Side-chain swaps in a minibinder against ribosomal protein uS5

The target is small ribosomal subunit protein uS5 from Rickettsiaceae.

Target sequence: MFKEEIVVEHLVNVNRVTKVVKGGRRFSFSACVVLGNKAGKVGYGHGKAKEVGEARLKALQNAKKYMIEVPLYKGRTIHYDVYGKSGAAKVMLRRARAGTGIIAGGAMRFIFDSLGIQDVVAKSFGSSNSYLMIAATLNALKQLETPRVIAERRGLRLNELSVTIYKTFHEG

Starting binder sequence: SLEERVEMLRKEFEELMELRREAVKAGNKEKAENIKILMWVLPEEYGDEDEGIEDVVDEFMEELQ

In silico complex, binder last:
Amino acid sequence: MFKEEIVVEHLVNVNRVTKVVKGGRRFSFSACVVLGNKAGKVGYGHGKAKEVGEARLKALQNAKKYMIEVPLYKGRTIHYDVYGKSGAAKVMLRRARAGTGIIAGGAMRFIFDSLGIQDVVAKSFGSSNSYLMIAATLNALKQLETPRVIAERRGLRLNELSVTIYKTFHEG
Amino acid sequence: SLEERVEMLRKEFEELMELRREAVKAGNKEKAENIKILMWVLPEEYGDEDEGIEDVVDEFMEELQ
Repeated sequence: MFKEEIVVEHLVNVNRVTKVVKGGRRFSFSACVVLGNKAGKVGYGHGKAKEVGEARLKALQNAKKYMIEVPLYKGRTIHYDVYGKSGAAKVMLRRARAGTGIIAGGAMRFIFDSLGIQDVVAKSFGSSNSYLMIAATLNALKQLETPRVIAERRGLRLNELSVTIYKTFHEG
Repeated sequence: SLEERVEMLRKEFEELMELRREAVKAGNKEKAENIKILMWVLPEEYGDEDEGIEDVVDEFMEELQ
């Protein structure tokens, strides 16, 4: 098996974090990174450090650690609608026709682009926190399975579906 | 031919959608869900790589949801 390469990296945000300590204030930076191979694999990571570059590097390392693989319909959209949540963040992801484009709020677009999704409609509800929105989106995407896998698990066969259709198709 | 496959898939989807509506009306959630899953799988038999087949699939997936 060939190792899949990461081909895209998105810096979702960078926040300066202030800590009040004896003797004044200290600053650190928090960075969130989304990365992927544009072929169904995506990761998300968070990092914190005294310098932005170091925070980003830590986020990148963390994102590589938590990569997930998402089965896509024809490499461009999701197979069916899914719902996800994380804390107060809630998202609904909808399958979309070719040519729709990515219709999604800010942070969610990074995930879809990293996966190689070209067509999807996403709505977010509740919290608009980027971290929670990304987590909710990933939780939704983790639920996806190819329809064939689902059918096999449930013991469904096309000939059962198409008893009437099979007869029409094969009997005239 | 692609045109024949497109028409056949459309007719099968229309029939399945009616069966699913009947199952939902009857409260048979398991049957309704199983029909939906099979509608997701069925296009593979018709060559889901072809644009005409994909158009039919997309049309019905919007209605299914």

All structures and binding effects described here are predicted by computation, not measured in a laboratory.

1. With aspartate in place of the binder's Glu12 and leucine in place of Trp40, the predicted effect is strongly positive. Leu40, in helix 2, rests against the target's Tyr80 and Pro147 as tryptophan did, suggesting that a smaller hydrophobic group suffices. Asp12, in helix 1, only brushes the target, while binder Glu45 gains a salt bridge to target Arg148. Neither swap can be credited alone. This mutant becomes the reference, the design against which others are judged until one surpasses it.

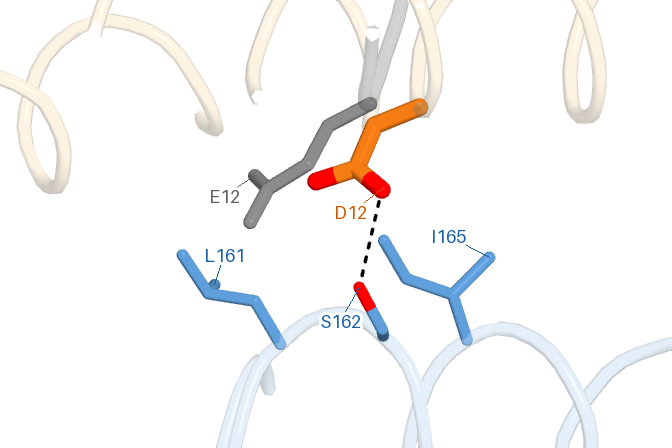
Aspartate in place of Glu12 near target Leu161, Ser162 and Ile165, with the old side chain gray, the new one orange and target residues blue. These views use one predicted model apiece and draw its polar contacts as dashes; the description keeps to bonds found in a majority of the models.

2. Lysine in place of Glu59, in helix 3, is predicted to impair binding, and the reference stands. Either residue only grazes target Arg97, but binder Asp58 loses its backbone hydrogen bond to that arginine, and nearby salt bridges rearrange. An added positive charge may be unwelcome on this basic surface.

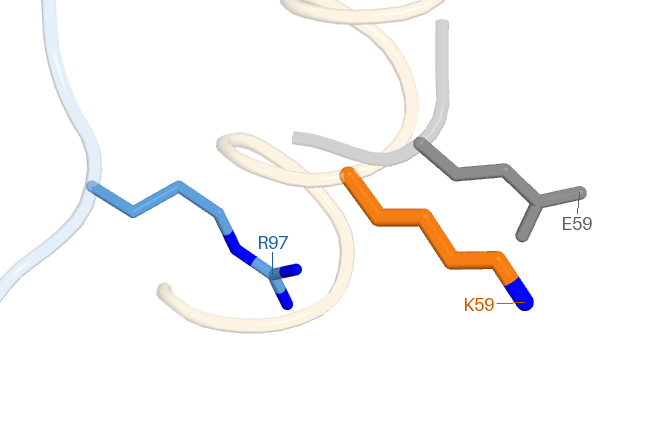
Lysine in place of Glu59, beside target Arg97.

3. Lysine in place of Glu18, together with aspartate in place of Glu49, has an essentially neutral predicted effect. Position 18, in helix 1, makes no lasting target contact, and loop position 49 merely skims target Lys74 either way. Neither swap is kept.

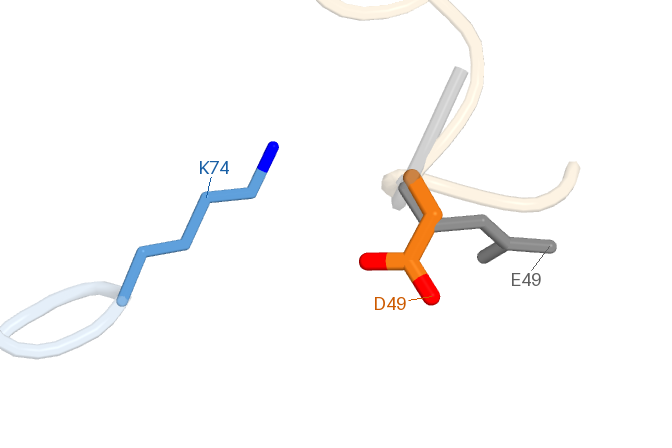
Aspartate in place of Glu49, beside target Lys74.

4. Histidine in place of Glu33 and tryptophan in place of Asn34, both in helix 2, are predicted to impair binding severely and are dropped. Asn34 hydrogen-bonds to target Arg154 and lies against Leu156 and Phe169. Tryptophan gives up these interactions to lean on Ala151 and Arg154, while His33 makes no stable contact. The bulky ring may fit poorly, though the effects are not separated.

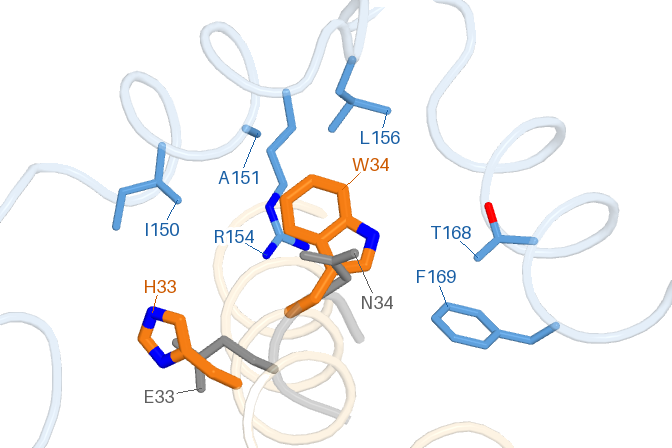
Histidine in place of Glu33 and tryptophan in place of Asn34, near target Ala151, Arg154, Leu156 and Phe169.

5. For leucine in place of Glu62, in helix 3, the predicted effect is negative, so glutamate stays. Both side chains are peripheral, glutamate brushing target Arg94 and leucine Arg97. Binder Asp58 again loses its backbone hydrogen bond to Arg97. An acid may suit these surroundings even without close pairing.

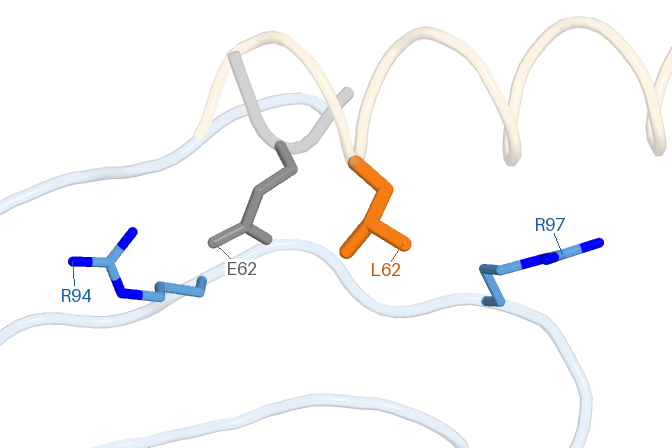
Leucine in place of Glu62, near target Arg94 and Arg97.

6. Tryptophan in place of Glu44, in helix 2, has a strongly negative predicted effect and is discarded. Glutamate forms a salt bridge with target Arg148, whereas tryptophan can only lie against it. Added contact surface evidently does not replace the complementary charge.

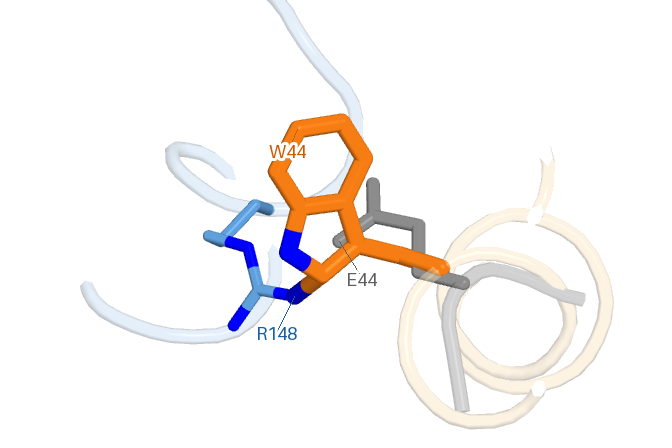
Tryptophan in place of Glu44, beside target Arg148.

7. Isoleucine in place of Asp12, with valine in place of Asp50, is predicted to impair binding greatly. Position 12 remains at the fringe, near target Ile165, and loop position 50 has no steady partner before or after. These contacts do not explain the loss. Both aspartates stay.

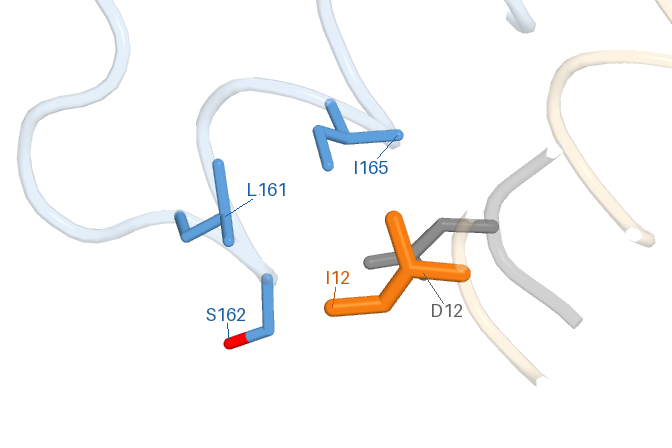
Isoleucine in place of Asp12, near target Leu161, Ser162 and Ile165.

8. When tryptophan in place of Asn34 is combined with tyrosine in place of Glu44, the predicted effect is strongly negative, and the mutant is set aside. It cannot be placed reliably on the target, so its contacts are unknown. The swaps remove polar partners of target Arg154 and Arg148, consistent with mutants 4 and 6.

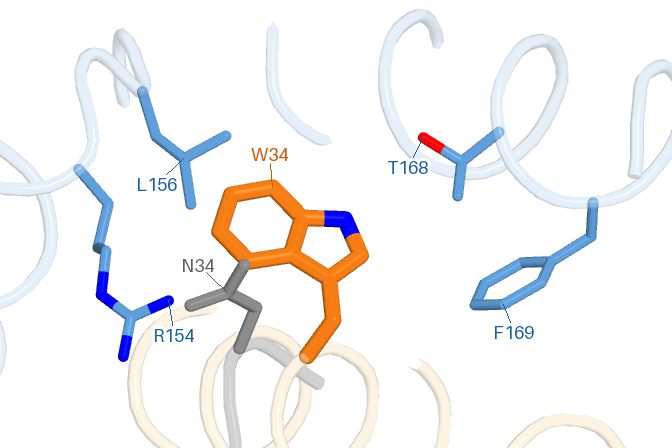
Tryptophan in place of Asn34, near target Arg154, Leu156 and Phe169.

9. Threonine in place of Asp48, in the loop between helices 2 and 3, is predicted to improve binding. The backbone hydrogen bond to target Lys74 persists, so it needs no acidic side chain. Binder Glu54 now packs against and hydrogen-bonds to target Tyr73, and binder Leu16 meets target Leu161. Threonine may help indirectly by reshaping the loop. This mutant is the new reference.

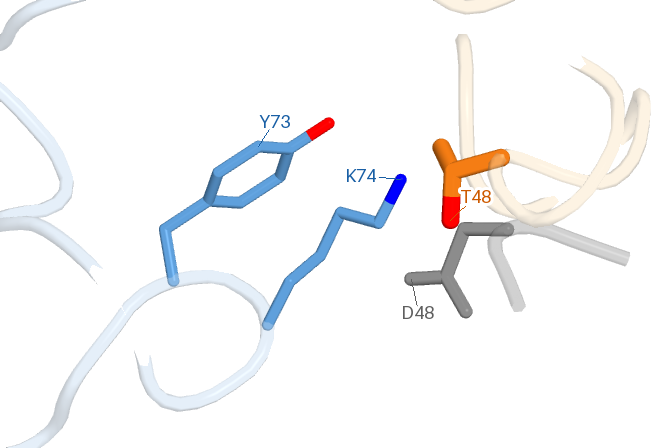
Threonine in place of Asp48, beside target Tyr73 and Lys74.

10. Asparagine in place of Leu38 and aspartate in place of Glu54 are predicted to impair binding sharply, leaving no dependable model of the complex. In the reference, which stands, Leu38 in helix 2 covers target Leu156 and Leu158, while Glu54 in helix 3 reaches Tyr73, Lys74 and Arg76. A polar group on the hydrophobic patch, a shortened acid, or both could be responsible.

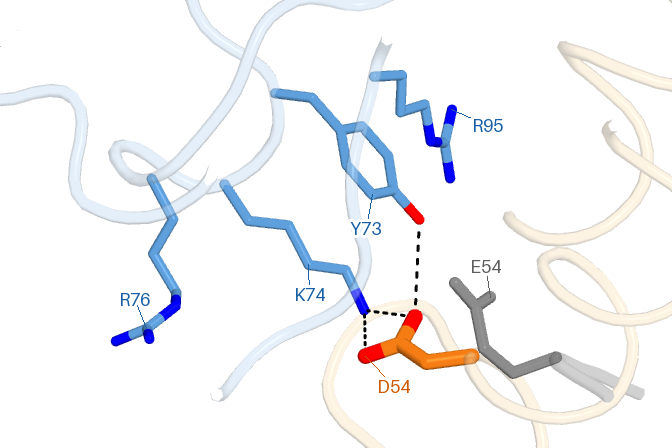
Aspartate in place of Glu54, near target Tyr73, Lys74 and Arg76.

11. Glutamine in place of Glu33 leaves predicted binding about the same and is not adopted. Like glutamate, it makes only glancing contact with target Arg154, so the charge here appears dispensable.

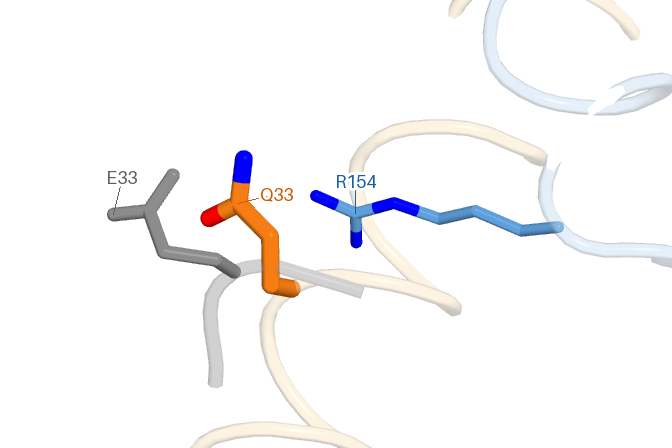
Glutamine in place of Glu33, beside target Arg154.

12. With aspartate in place of Asn34, the predicted effect is strongly negative, and asparagine is retained. The hydrogen bond to target Arg154 becomes a salt bridge, and packing against Leu156 remains. Elsewhere, several binder residues meet target Phe169, while binder Leu42 leaves target Leu158. The contacts offer no clear explanation, but a charge may be costly to shield from water beside a hydrophobic patch.

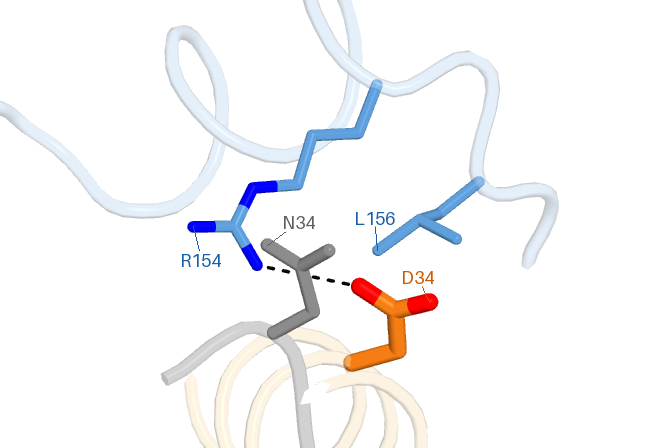
Aspartate in place of Asn34, beside target Arg154 and Leu156.

13. Serine in place of Glu33, paired with threonine in place of Leu42, is predicted to impair binding markedly, and neither is kept. No trustworthy binding arrangement emerges. Since Leu42, in helix 2, packs against target Leu158 and position 33 tolerates glutamine, the smaller, more polar threonine is the likelier cause, though it is not tested alone.

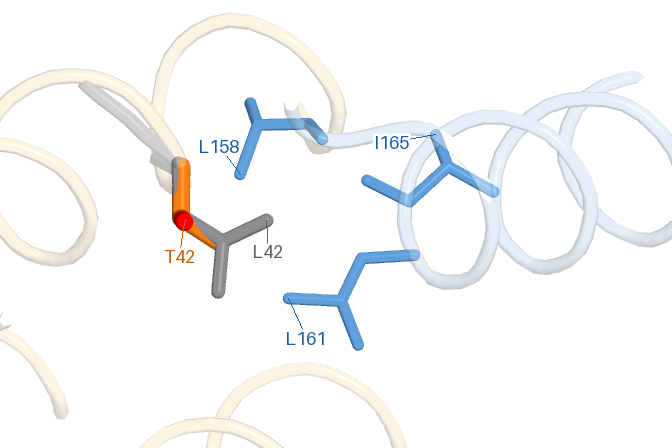
Threonine in place of Leu42, overlaid on the earlier design's pose near target Leu158, Leu161 and Ile165.

14. Aspartate in place of Asn34, now with arginine in place of Glu54, has a strongly negative predicted effect, and the reference holds. Asp34 again pairs with target Arg154, but the binder shifts. Arg54 keeps none of glutamate's contacts with target Tyr73, Lys74 and Arg76, and binder Thr48 loses its bond to Lys74. Charge repulsion is plausible, although Asp34 is damaging by itself.

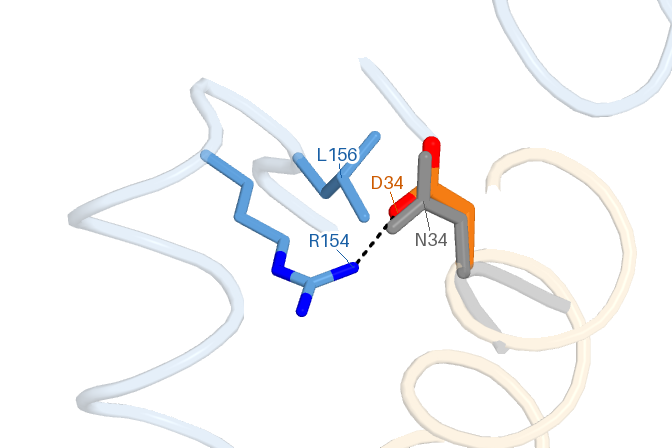
Aspartate in place of Asn34 near target Arg154 and Leu156, with the old binder overlaid on the new pose.

15. For aspartate in place of Leu40 and tyrosine in place of Thr48, the predicted effect is strongly negative, so both are dropped. The binder's position becomes uncertain. Aspartate would bring charge to the nonpolar surfaces of target Tyr80 and Pro147, and tyrosine might crowd the loop at target Lys74.

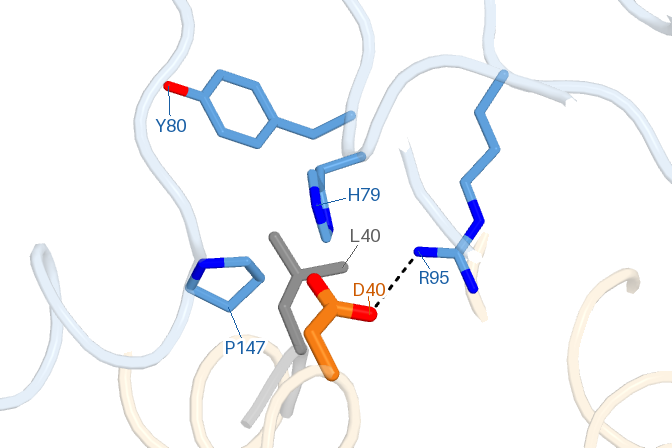
Aspartate in place of Leu40, near target Tyr80 and Pro147.

16. Isoleucine in place of Leu40 is predicted to impair binding, and leucine stays. Contact with target Tyr80 and Pro147 survives, and binder Asp12 even gains hydrogen bonds to target Thr164. Shape may be the issue, since isoleucine branches closer to the backbone and suits helices less well.

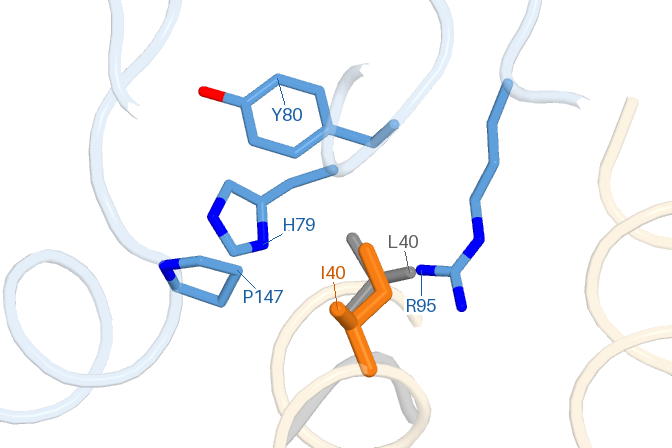
Isoleucine in place of Leu40, near target Tyr80 and Pro147.

17. With phenylalanine in place of Glu33 and leucine in place of Met61, the predicted effect is positive, and this mutant becomes the reference. Phe33 packs against target Arg154, as aromatic rings often do with arginine, while Leu61, in helix 3, keeps methionine's contact with target Arg95. Binder Lys36 gains a salt bridge to target Asp81, and binder Ile37 reaches target Pro147. Either swap, or both, may contribute.

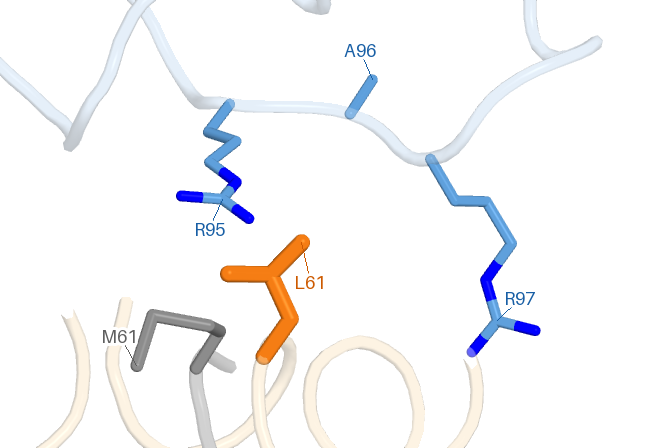
Leucine in place of Met61, near target Arg95 and Arg97.

18. Aspartate in place of Glu15 and leucine in place of Glu49 are predicted to impair binding and are not kept. Position 15, in helix 1, has no regular target contact, and position 49 still just skims target Lys74. Binder Glu54 loses its hydrogen bond to target Tyr73, hinting at an indirect effect through the loop.

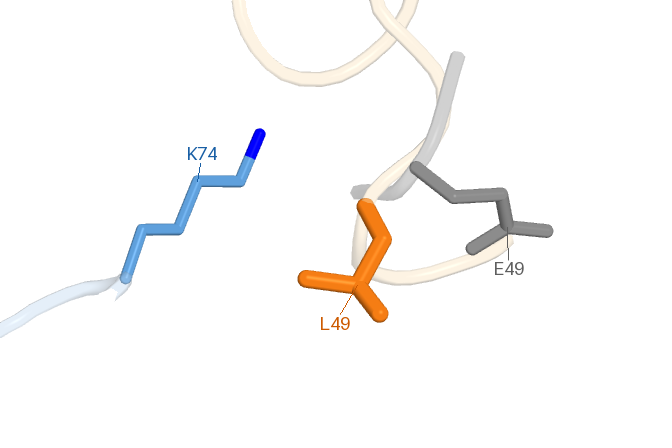
Leucine in place of Glu49, beside target Lys74.

19. Glutamate in place of Phe33, with aspartate in place of Asn34, is predicted to impair binding substantially, leaving the reference unchanged. Asp34 forms its salt bridge to target Arg154, but the ring's packing there disappears, as does the pairing of binder Lys36 with target Asp81. Because Asp34 is harmful alone, the value of Phe33 remains unresolved.

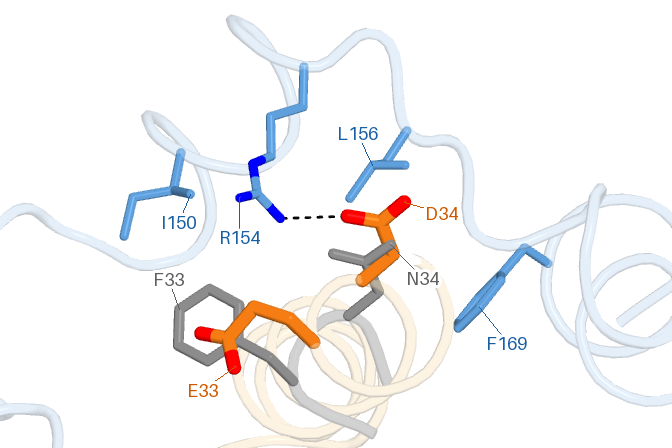
Glutamate in place of Phe33 and aspartate in place of Asn34, near target Arg154 and Leu156.

Mutant 17 is the best design overall. It carries Asp12, Phe33, Leu40, Thr48 and Leu61, has a confidently modelled interface, and is predicted to bind far better than the starting binder.

Final binder sequence: SLEERVEMLRKDFEELMELRREAVKAGNKEKAFNIKILMLVLPEEYGTEDEGIEDVVDEFLEELQ

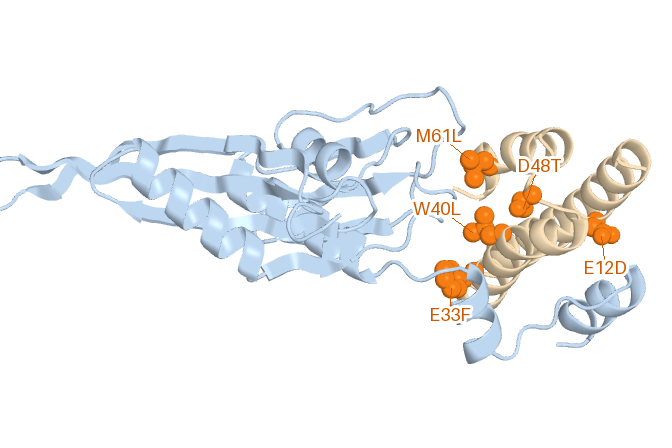
The final complex, with the target pale blue, the binder pale orange and side chains that differ from the start as orange spheres.

The predictions favor a hydrophobic face on binder helix 2, with Ile37, Leu38, Val41 and Leu42 covering the target's Pro147, Ile150, Leu156 and Leu158. At position 40, against target Tyr80 and Pro147, leucine is preferred to isoleucine. Around this core, they favor acids reaching basic residues: binder Glu44 and Glu45 for target Arg148, and binder Glu54 for target Lys74 and Arg76. Target Arg154 is best served by neutral Asn34, with Phe33 a possible help. Threonine suits loop position 48, and Leu61 is compatible with target Arg95.

The predictions argue against aspartate at 34 despite its salt bridge, an aromatic ring at 44, and lysine at 59 or leucine at 62. On the weaker evidence of paired swaps, they also discourage tryptophan at 34, polar residues at 38, 40 or 42, a shorter or positive side chain at 54, and hydrophobic replacements in the loop at 48 to 50.